Researcher: The target is a DinB-like domain-containing protein from Paenibacillaceae.

Target sequence: MNVIDSLEMTRSELVEEVHAIPVDLLTQKPAGGGWSVMEILEHLSLLEARIVKGIEASLLAPERADLRPAPLELVKDRSRKLQAPSQAEPSGRYHTLADALEALHGARQRTLEALASSIGTDAMDSHGFDHPAFGPMSAKQWVELIPLHEARHLDQIREVAADLKSGS

Starting minibinder: MSEKEVIAEMAKEARELFERLRESIKFSERNQKLIALYQEMLKNPGKYNLEQMRLILFTFIFMMKQLEAKRQ

Co-folded model of the target and the binder:
């Protein structure tokens, strides 16, 4: 599945899922601790904005010969505990679903702007930037992080909603 | 479904959303830039590869649906 398919599919599923959650539950934290659905949405918007910076840095930099395949599927592995960078830590900023979704739209529009002249061209494979965990990554791999990260948190949202609905 | 068929379906959805909502929504400056990009793509599709078309259409449809929901 190409990255555009993944971006479309994961975002469509995310939006459908959150609209199905009763509004009173969106800001509630799960019984075992962790982020509420609203905090997860805030995190997703903040992290996409940071990934966009990696995409921009990749495409501004010269071509690189040391770009390597990275095991990006590990981002989806929820058995691994991943710490959010401090700039992507949610603060409980959004009080309505509409405002959280607006932030997600804003981040996605910046992704489009960063890719507008390069997506579907050879530049996506020949330019890259170092990721702190994965090392040198192509611009294409930076983009691939977005749907993988969203899929990880979509699963988390489903679990939080199920936990809250069961009256735990 | 082929990528061209997916794009055609998205273009139909985008057109229907835009025609239905364009007179009732106040578009921000950023939203107007995306509208202009979408319209340019429709006028000059040969300037865009299939992945660019899908991304532009996806982002445009997502923007329109969010604006529709917020208008409530």
């Amino acid at each position: 599945m190409n990255v555009i398919d993944s971006l479309e599919m994961t975002r469509s599923e995310l939006v459908e899922e959150v609209h199905a959650i009763p509004v009173d539950l969106l800001t509630q934290k799960p019984a075992g601790g962790g982020w509420s659905v609203m905090e997860i949405l805030e995190h997703l918007s903040l992290l996409e904005a940071r990934i966009v910076k990696g995409i921009e840095a990749s495409l501004l930099a010269p071509e690189r010969a040391d770009l390597r395949p990275a095991p990006l599927e590990l981002v989806k592995d929820r058995s691994r505990k991943l710490q959010a960078p401090s700039q992507a830590e949610p603060s409980g900023r959004y009080h309505t679903l509409a405002d959280a979704l607006e932030a997600l739209h804003g981040a996605r529009q910046r992704t489009l702007e960063a890719l507008a002249s390069s997506i579907g061209t050879d530049a996506m494979d020949s330019h890259g930037f170092d990721h702190p965990a994965f090392g040198p990554m192509s611009a294409k791999q930076w983009v691939e992080l977005i749907p993988l990260h969203e899929a990880r948190h979509l699963d988390q949202i489903r679990e939080v909603a199920a936990d809250l609905k069961s009256g735990s | 479904m082929s990528e061209k068929e997916v794009i055609a379906e998205m273009a139909k959805e985008a057109r229907e959303l835009f025609e239905r909502l364009r007179e009732s929504i106040k578009f921000s400056e950023r939203n107007q830039k995306l509208i202009a990009l979408y319209q340019e793509m429709l006028k000059n599709p040969g300037k865009y590869n299939l992945e660019q078309m899908r991304l532009i259409l996806f982002t445009f449809i997502f923007m329109m649906k969010q604006l529709e929901a917020k208008r409530q």

All structures and binding outcomes here are computed, not measured.

The binder's loop residue Asn49 hydrogen-bonds to the backbone of target Ile119, and its helix 3 residue Arg54 touches target Ile4 and forms salt bridges with Asp5 and Glu8. Does p.Asn49Ser with p.Arg54Lys enhance predicted binding?

Modeller: No, it reduces predicted binding, and no reliable pose emerges. The shorter side chains may miss their partners, though neither mutation is isolated.

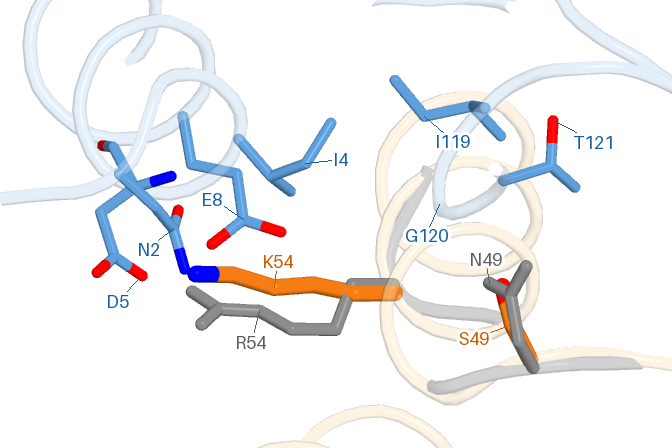
Mutations p.Asn49Ser and p.Arg54Lys on the earlier pose, with old side chains gray, new ones orange and target residues, including Asp5, Glu8 and Ile119, blue. Here and below, any dashes link polar atoms that lie close in one sampled model; a bond that most other predictions lack is treated as absent in the text.

Researcher: Binder Phe58, on helix 3, lies against target Leu7, Glu8 and Arg11. Would a mutant with p.Arg54Thr and p.Phe58Asp bind less well than the running best?

Modeller: Yes, far less well in the prediction, with no convincing placement. Losing a positive charge and adding a negative one near target Glu8 is probably unfavorable.

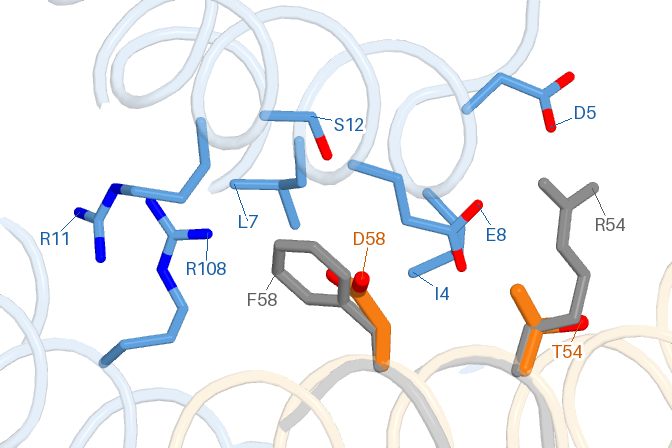
Mutations p.Arg54Thr and p.Phe58Asp on the earlier pose, near target Asp5, Glu8 and Arg11.

Researcher: Is p.Arg54His alone, replacing that salt-bridging arginine, deleterious?

Modeller: Yes, it is predicted to be deleterious. Histidine still touches target Ile4 and hydrogen-bonds to Glu8, but the salt bridges vanish. This acidic patch seems to prefer a long, positively charged side chain.

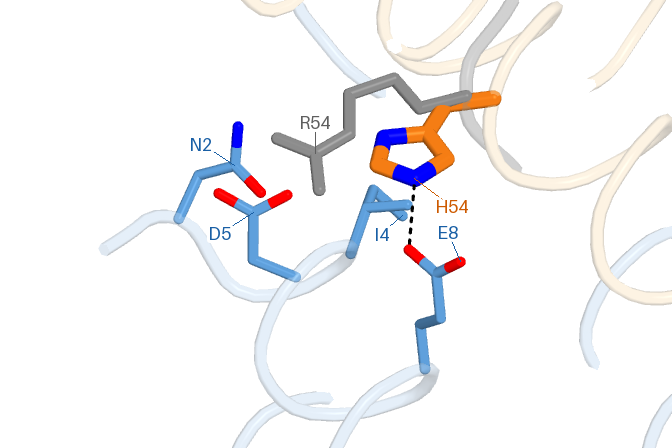
Mutation p.Arg54His beside target Ile4, Asp5 and Glu8.

Researcher: On helix 2, binder Arg30 touches target Gln109 and pairs with Glu113, close to the like-charged Arg110. What happens with p.Arg30Tyr?

Modeller: Predicted binding deteriorates sharply, and the pose becomes uncertain. A rigid, neutral ring may suit this polar surface less than a flexible, charged chain.

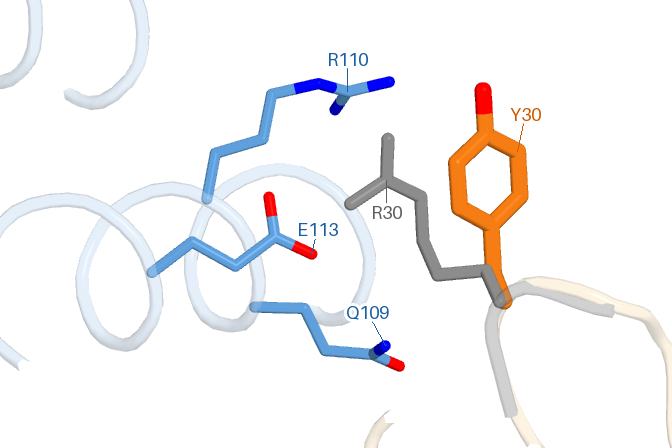
Mutation p.Arg30Tyr on the earlier pose, near target Gln109, Arg110 and Glu113.

Researcher: Binder Arg22, on helix 1, makes no lasting target contact. How does p.Arg22Lys fare against the running best?

Modeller: It fares about equally in the prediction and is not kept. Lysine makes no stable contact either, which probably explains why.

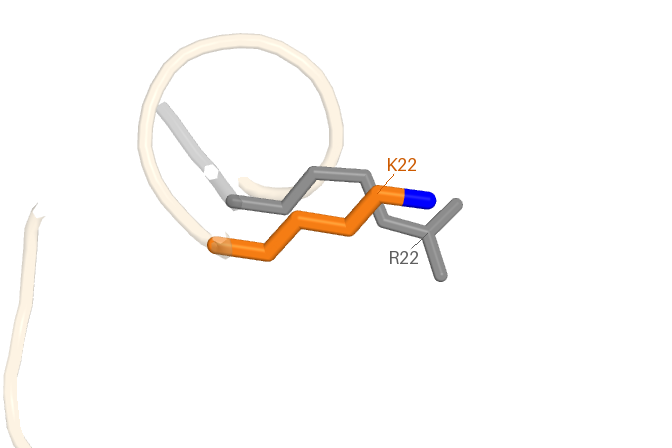
Mutation p.Arg22Lys, with no target residue close enough to draw.

Researcher: Binder Thr59, on helix 3, rests against target Leu112. If we make p.Thr59Lys, do we lose affinity?

Modeller: Yes, predicted affinity falls steeply, with no dependable pose. Burying a long, charged side chain against leucine is probably costly.

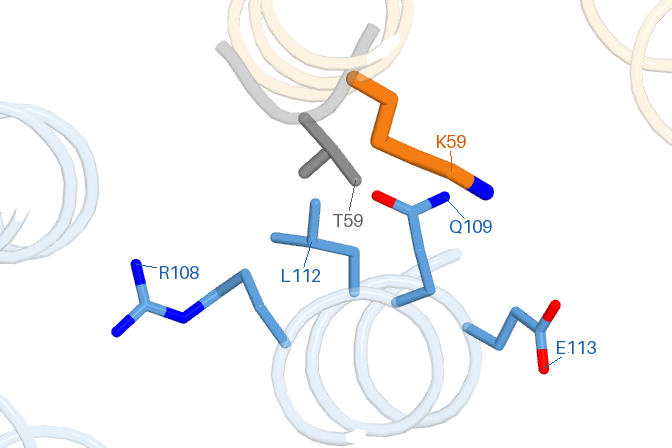
Mutation p.Thr59Lys near target Arg108 and Leu112.

Researcher: Back to the binder's arginine and phenylalanine that meet target Glu8: does p.Arg54Met with p.Phe58Gly enhance binding?

Modeller: No, it greatly reduces predicted binding and leaves the placement unresolved. Methionine cannot form salt bridges, while glycine removes the ring and may weaken the helix. Either could contribute.

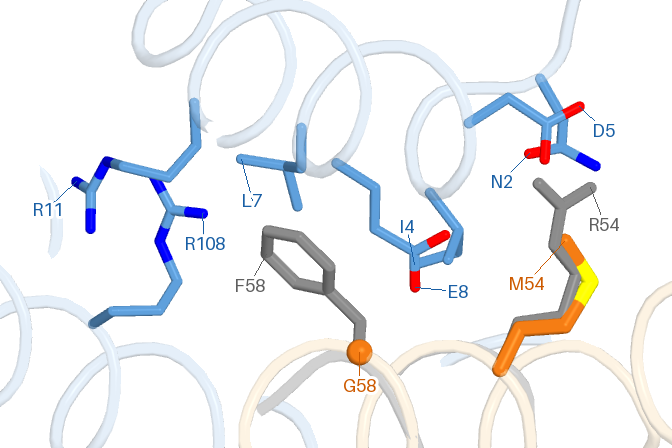
Mutations p.Arg54Met and p.Phe58Gly near target Asp5, Glu8 and Arg11.

Researcher: Binder Gln52, early in helix 3, hydrogen-bonds to the backbone of target Ala116 and touches Ile119. Would p.Gln52Phe bind less well?

Modeller: No, about as well, as modelled. The ring lies against target Leu112, Leu115, Ala116 and Ile119, but binder Asn49 and Glu51 lose their hydrogen bonds to the target backbone. Added packing may offset lost bonds. The starting design remains the running best.

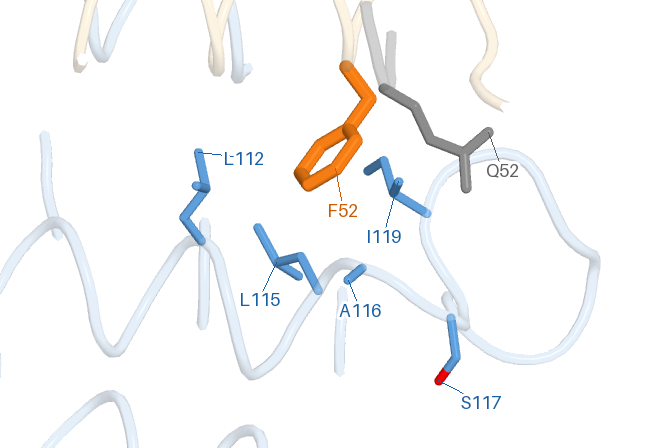
Mutation p.Gln52Phe among target Leu112, Leu115, Ala116 and Ile119.

Researcher: Further along helix 3, binder Phe62 contacts target Arg11, Val15 and His105. Is p.Phe62Ser together with p.Gln52Asn deleterious?

Modeller: Yes, deleterious in the prediction. The pose shifts, binder Asn52 only grazes target residues 116 to 119, and binder Ser62 hydrogen-bonds to target Gln109. Lost aromatic packing is a plausible cause, but so is the shorter reach at binder position 52.

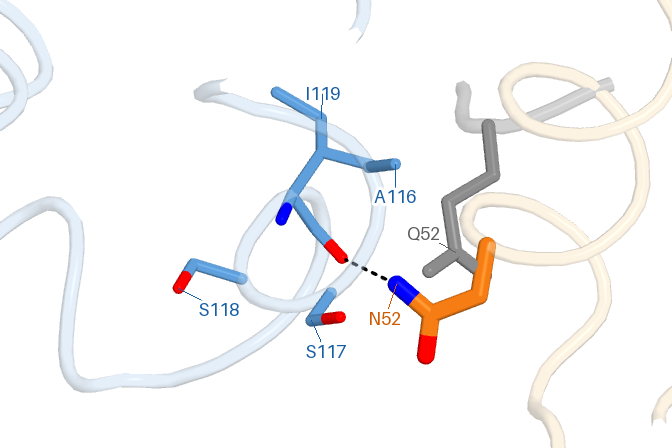
Mutation p.Gln52Asn beside target Ala116, Ser117, Ser118 and Ile119.

Researcher: What happens with p.Thr59His, at the binder threonine facing target Leu112?

Modeller: Predicted binding stays about level, and the mutation is not kept. Histidine retains that contact in a shifted pose. Some bulk is tolerated, suggesting that lysine's charge was part of its problem.

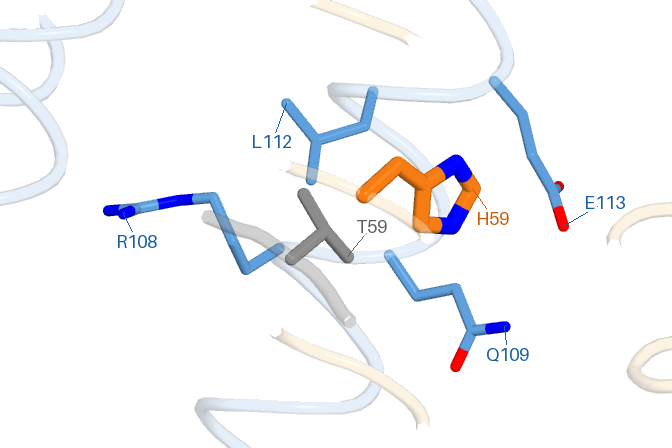
Mutation p.Thr59His near target Gln109 and Leu112.

Researcher: Binder Leu34, on helix 2, touches target Gln109. Binder Gln66, on helix 3, touches target Leu101 and hydrogen-bonds to the backbone of Ala98. How does p.Leu34Met with p.Gln66Tyr fare?

Modeller: It fares better in the prediction and becomes the running best. In a shifted pose, binder Tyr66 hydrogen-bonds to target Glu102 and lies against it and His105, while binder Met34 only brushes target Glu113. The ring's contacts may help, but the two mutations' effects cannot be separated.

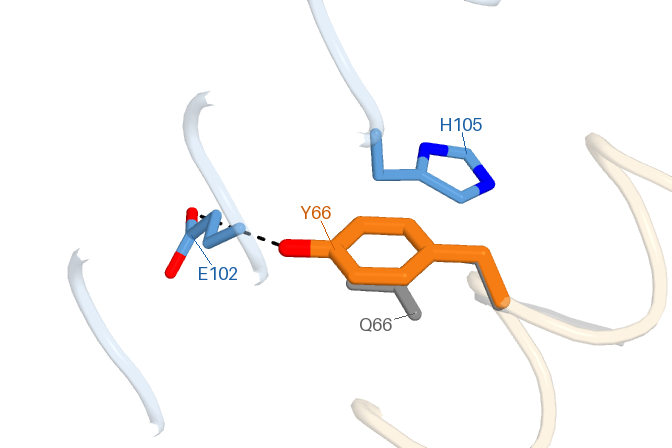
Mutation p.Gln66Tyr near target Glu102 and His105, with the old binder laid onto the new pose.

Researcher: Binder Phe62 now contacts target His105, Arg108, Gln109 and Leu112, and its backbone hydrogen-bonds to that histidine. If we make p.Phe62Tyr, do we lose affinity?

Modeller: Yes, computed affinity falls. Tyrosine keeps the same neighbors without the hydrogen bond, and binder Leu55 loses touch with target Leu112. The added hydroxyl may disturb how the helix sits.

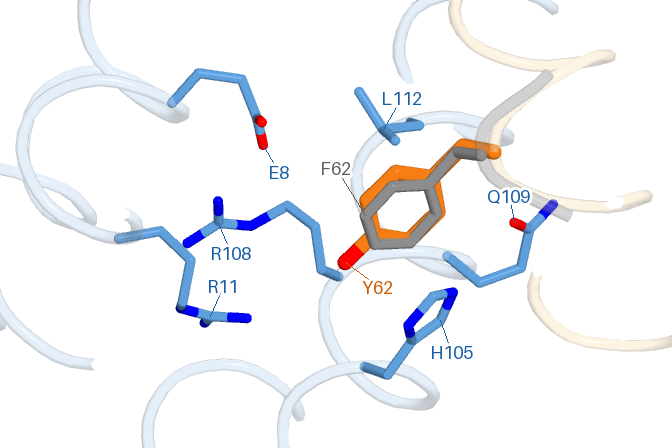
Mutation p.Phe62Tyr among target His105, Arg108, Gln109 and Leu112.

Researcher: Binder Phe58 now touches target Ile4, Glu8 and Leu112, and binder Thr59 touches that same leucine. Does p.Phe58Tyr with p.Thr59Tyr enhance binding?

Modeller: No, it greatly reduces predicted binding. The tyrosines hydrogen-bond to target Arg108 and Gln109 respectively, but binder Phe62 loses its bond to target His105 and its contact with Gln109. Crowding is possible, though the contacts do not explain so large a drop.

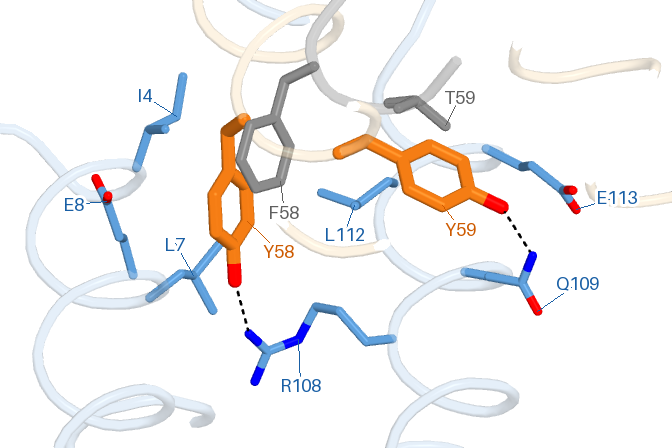
Mutations p.Phe58Tyr and p.Thr59Tyr near target Arg108, Gln109 and Leu112.

Researcher: Would p.Phe58His alone, replacing that same phenylalanine, bind less well than the running best?

Modeller: No, it is predicted to bind better and is carried forward. Binder His58 sits against target Glu8, Arg11 and Arg108, hydrogen-bonding to the last. The pose shifts, bringing binder Met34 and Leu37 onto target Leu112, while binder Arg30 loses its salt bridge. A compact polar ring probably suits these charged surroundings.

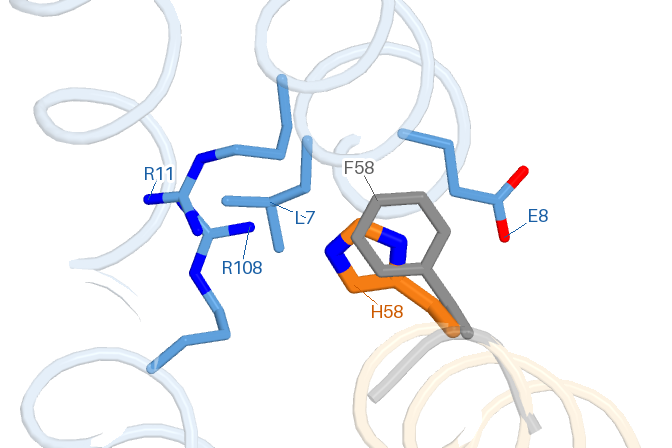
Mutation p.Phe58His near target Glu8, Arg11 and Arg108, with the old binder laid onto the new pose.

Researcher: In this pose, binder Phe62 nestles among target Arg11, Val15, Leu101, Leu104 and His105. What happens with p.Phe62Tyr now?

Modeller: Predicted binding deteriorates sharply. The ring moves to target His105, Arg108, Gln109 and Leu112. Binder His58 loses its hydrogen bond, and binder Arg54 its salt bridge to target Glu8. The largely hydrophobic pocket probably accommodates a hydroxyl poorly.

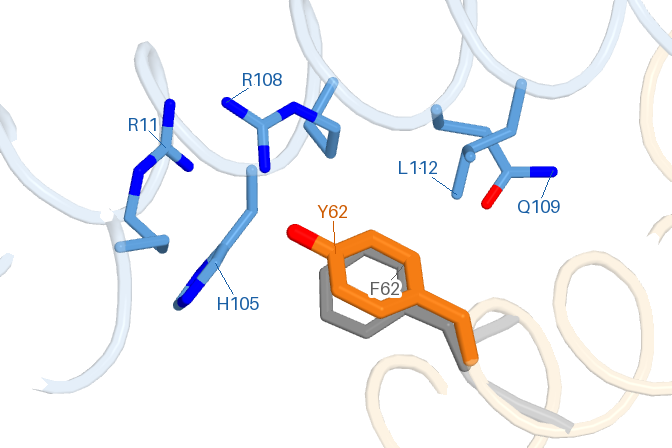
Mutation p.Phe62Tyr near target Arg11, His105 and Arg108, with the old binder laid onto the new pose.

Researcher: Binder Arg71, at the end of helix 3, has no persistent target contact. How does p.Arg71Leu fare?

Modeller: About equally, as modelled, probably because leucine also stays out of the interface. It is not kept.

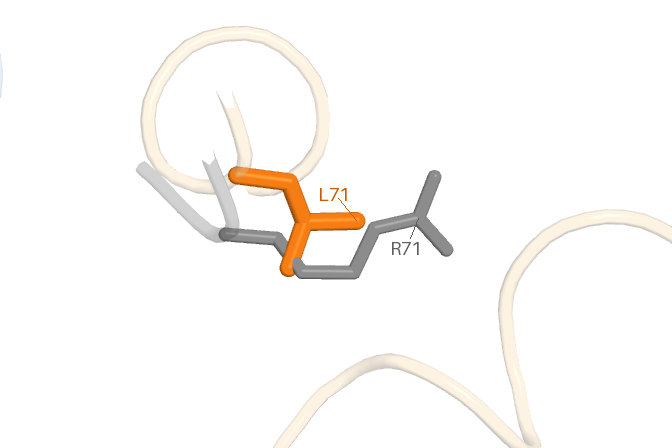
Mutation p.Arg71Leu, with no target residue close enough to draw.

Researcher: Binder Gln52 bonds to the backbone of target Ala116 and touches Ile119, while binder Phe62 occupies its pocket. If we combine p.Gln52Glu and p.Phe62Tyr, do we lose affinity?

Modeller: Yes, predicted affinity falls. Binder Glu52 still touches target Ile119 but loses the backbone bond, lacking glutamine's donor group. The pose shifts, and binder Tyr62 again leaves the pocket, though it hydrogen-bonds to target His105. Given its effect alone, the tyrosine probably contributes.

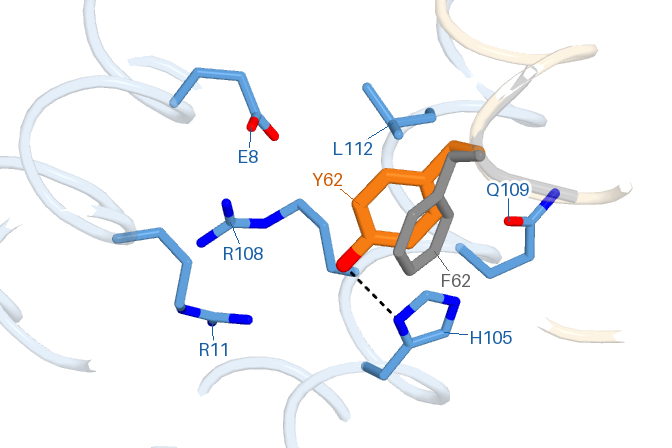
Mutation p.Phe62Tyr near target His105, Gln109 and Leu112, with the old binder laid onto the new pose.

Researcher: Binder Leu55, on helix 3, fits against target Ile4, Leu112 and Leu115. Is p.Leu55Met deleterious?

Modeller: Yes, it is predicted to be deleterious. Methionine keeps target Leu112 but trades Ile4 and Leu115 for Leu7 and Arg108. Branched leucine probably fits this hydrophobic patch more closely.

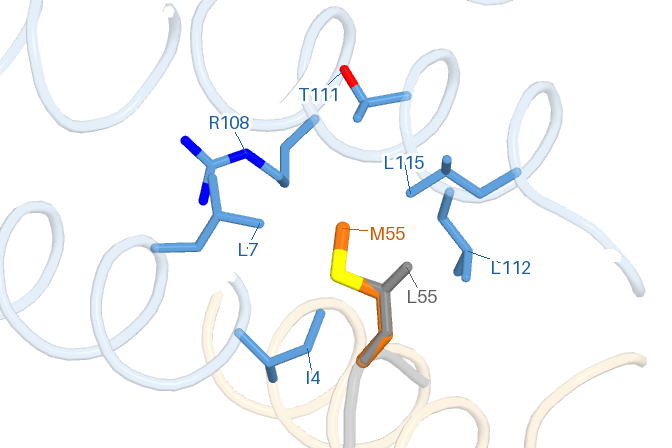
Mutation p.Leu55Met among target Ile4, Leu7, Arg108, Leu112 and Leu115.

Researcher: Which design is best overall?

Modeller: The one carrying p.Leu34Met, p.Phe58His and p.Gln66Tyr. It is predicted to bind far better than the start, with a confidently modelled interface.

Final sequence: MSEKEVIAEMAKEARELFERLRESIKFSERNQKMIALYQEMLKNPGKYNLEQMRLILHTFIFMMKYLEAKRQ

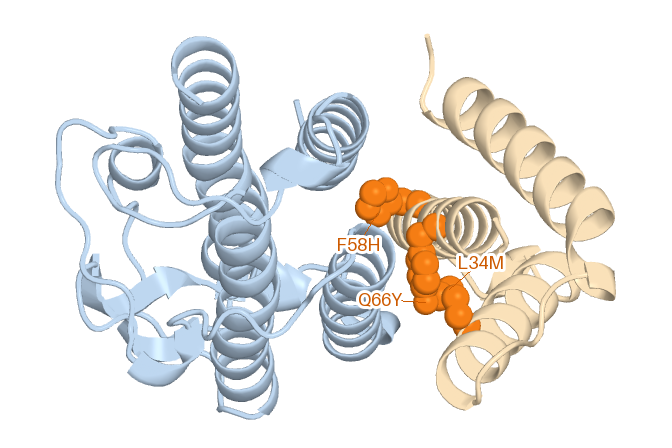
The final complex, with the target pale blue, the binder pale orange and side chains that differ from the start as orange spheres.

Researcher: What does this target want from a binder?

Modeller: The predictions favor an interface carried mainly by binder helix 3. They favor arginine at 54 for target Asp5 and Glu8, leucine at 55 for target Ile4, Leu112 and Leu115, and histidine at 58 among target Glu8, Arg11 and Arg108. At 62 they favor phenylalanine, in the pocket lined by target Val15, Leu101 and Leu104. Binder Tyr66 and Met34 are favored as a pair, and on helix 2 arginine is preferred to tyrosine at 30.

Binder position 52 tolerates phenylalanine and 59 histidine, while the mutations at 22 and 71, outside the interface, make little predicted difference. The predictions disfavor replacing binder Arg54, or placing methionine at 55, lysine at 59, tyrosine at 62, or tyrosines at both 58 and 59. A new hydrogen bond does not by itself mean better predicted binding, especially when it comes at the cost of existing packing.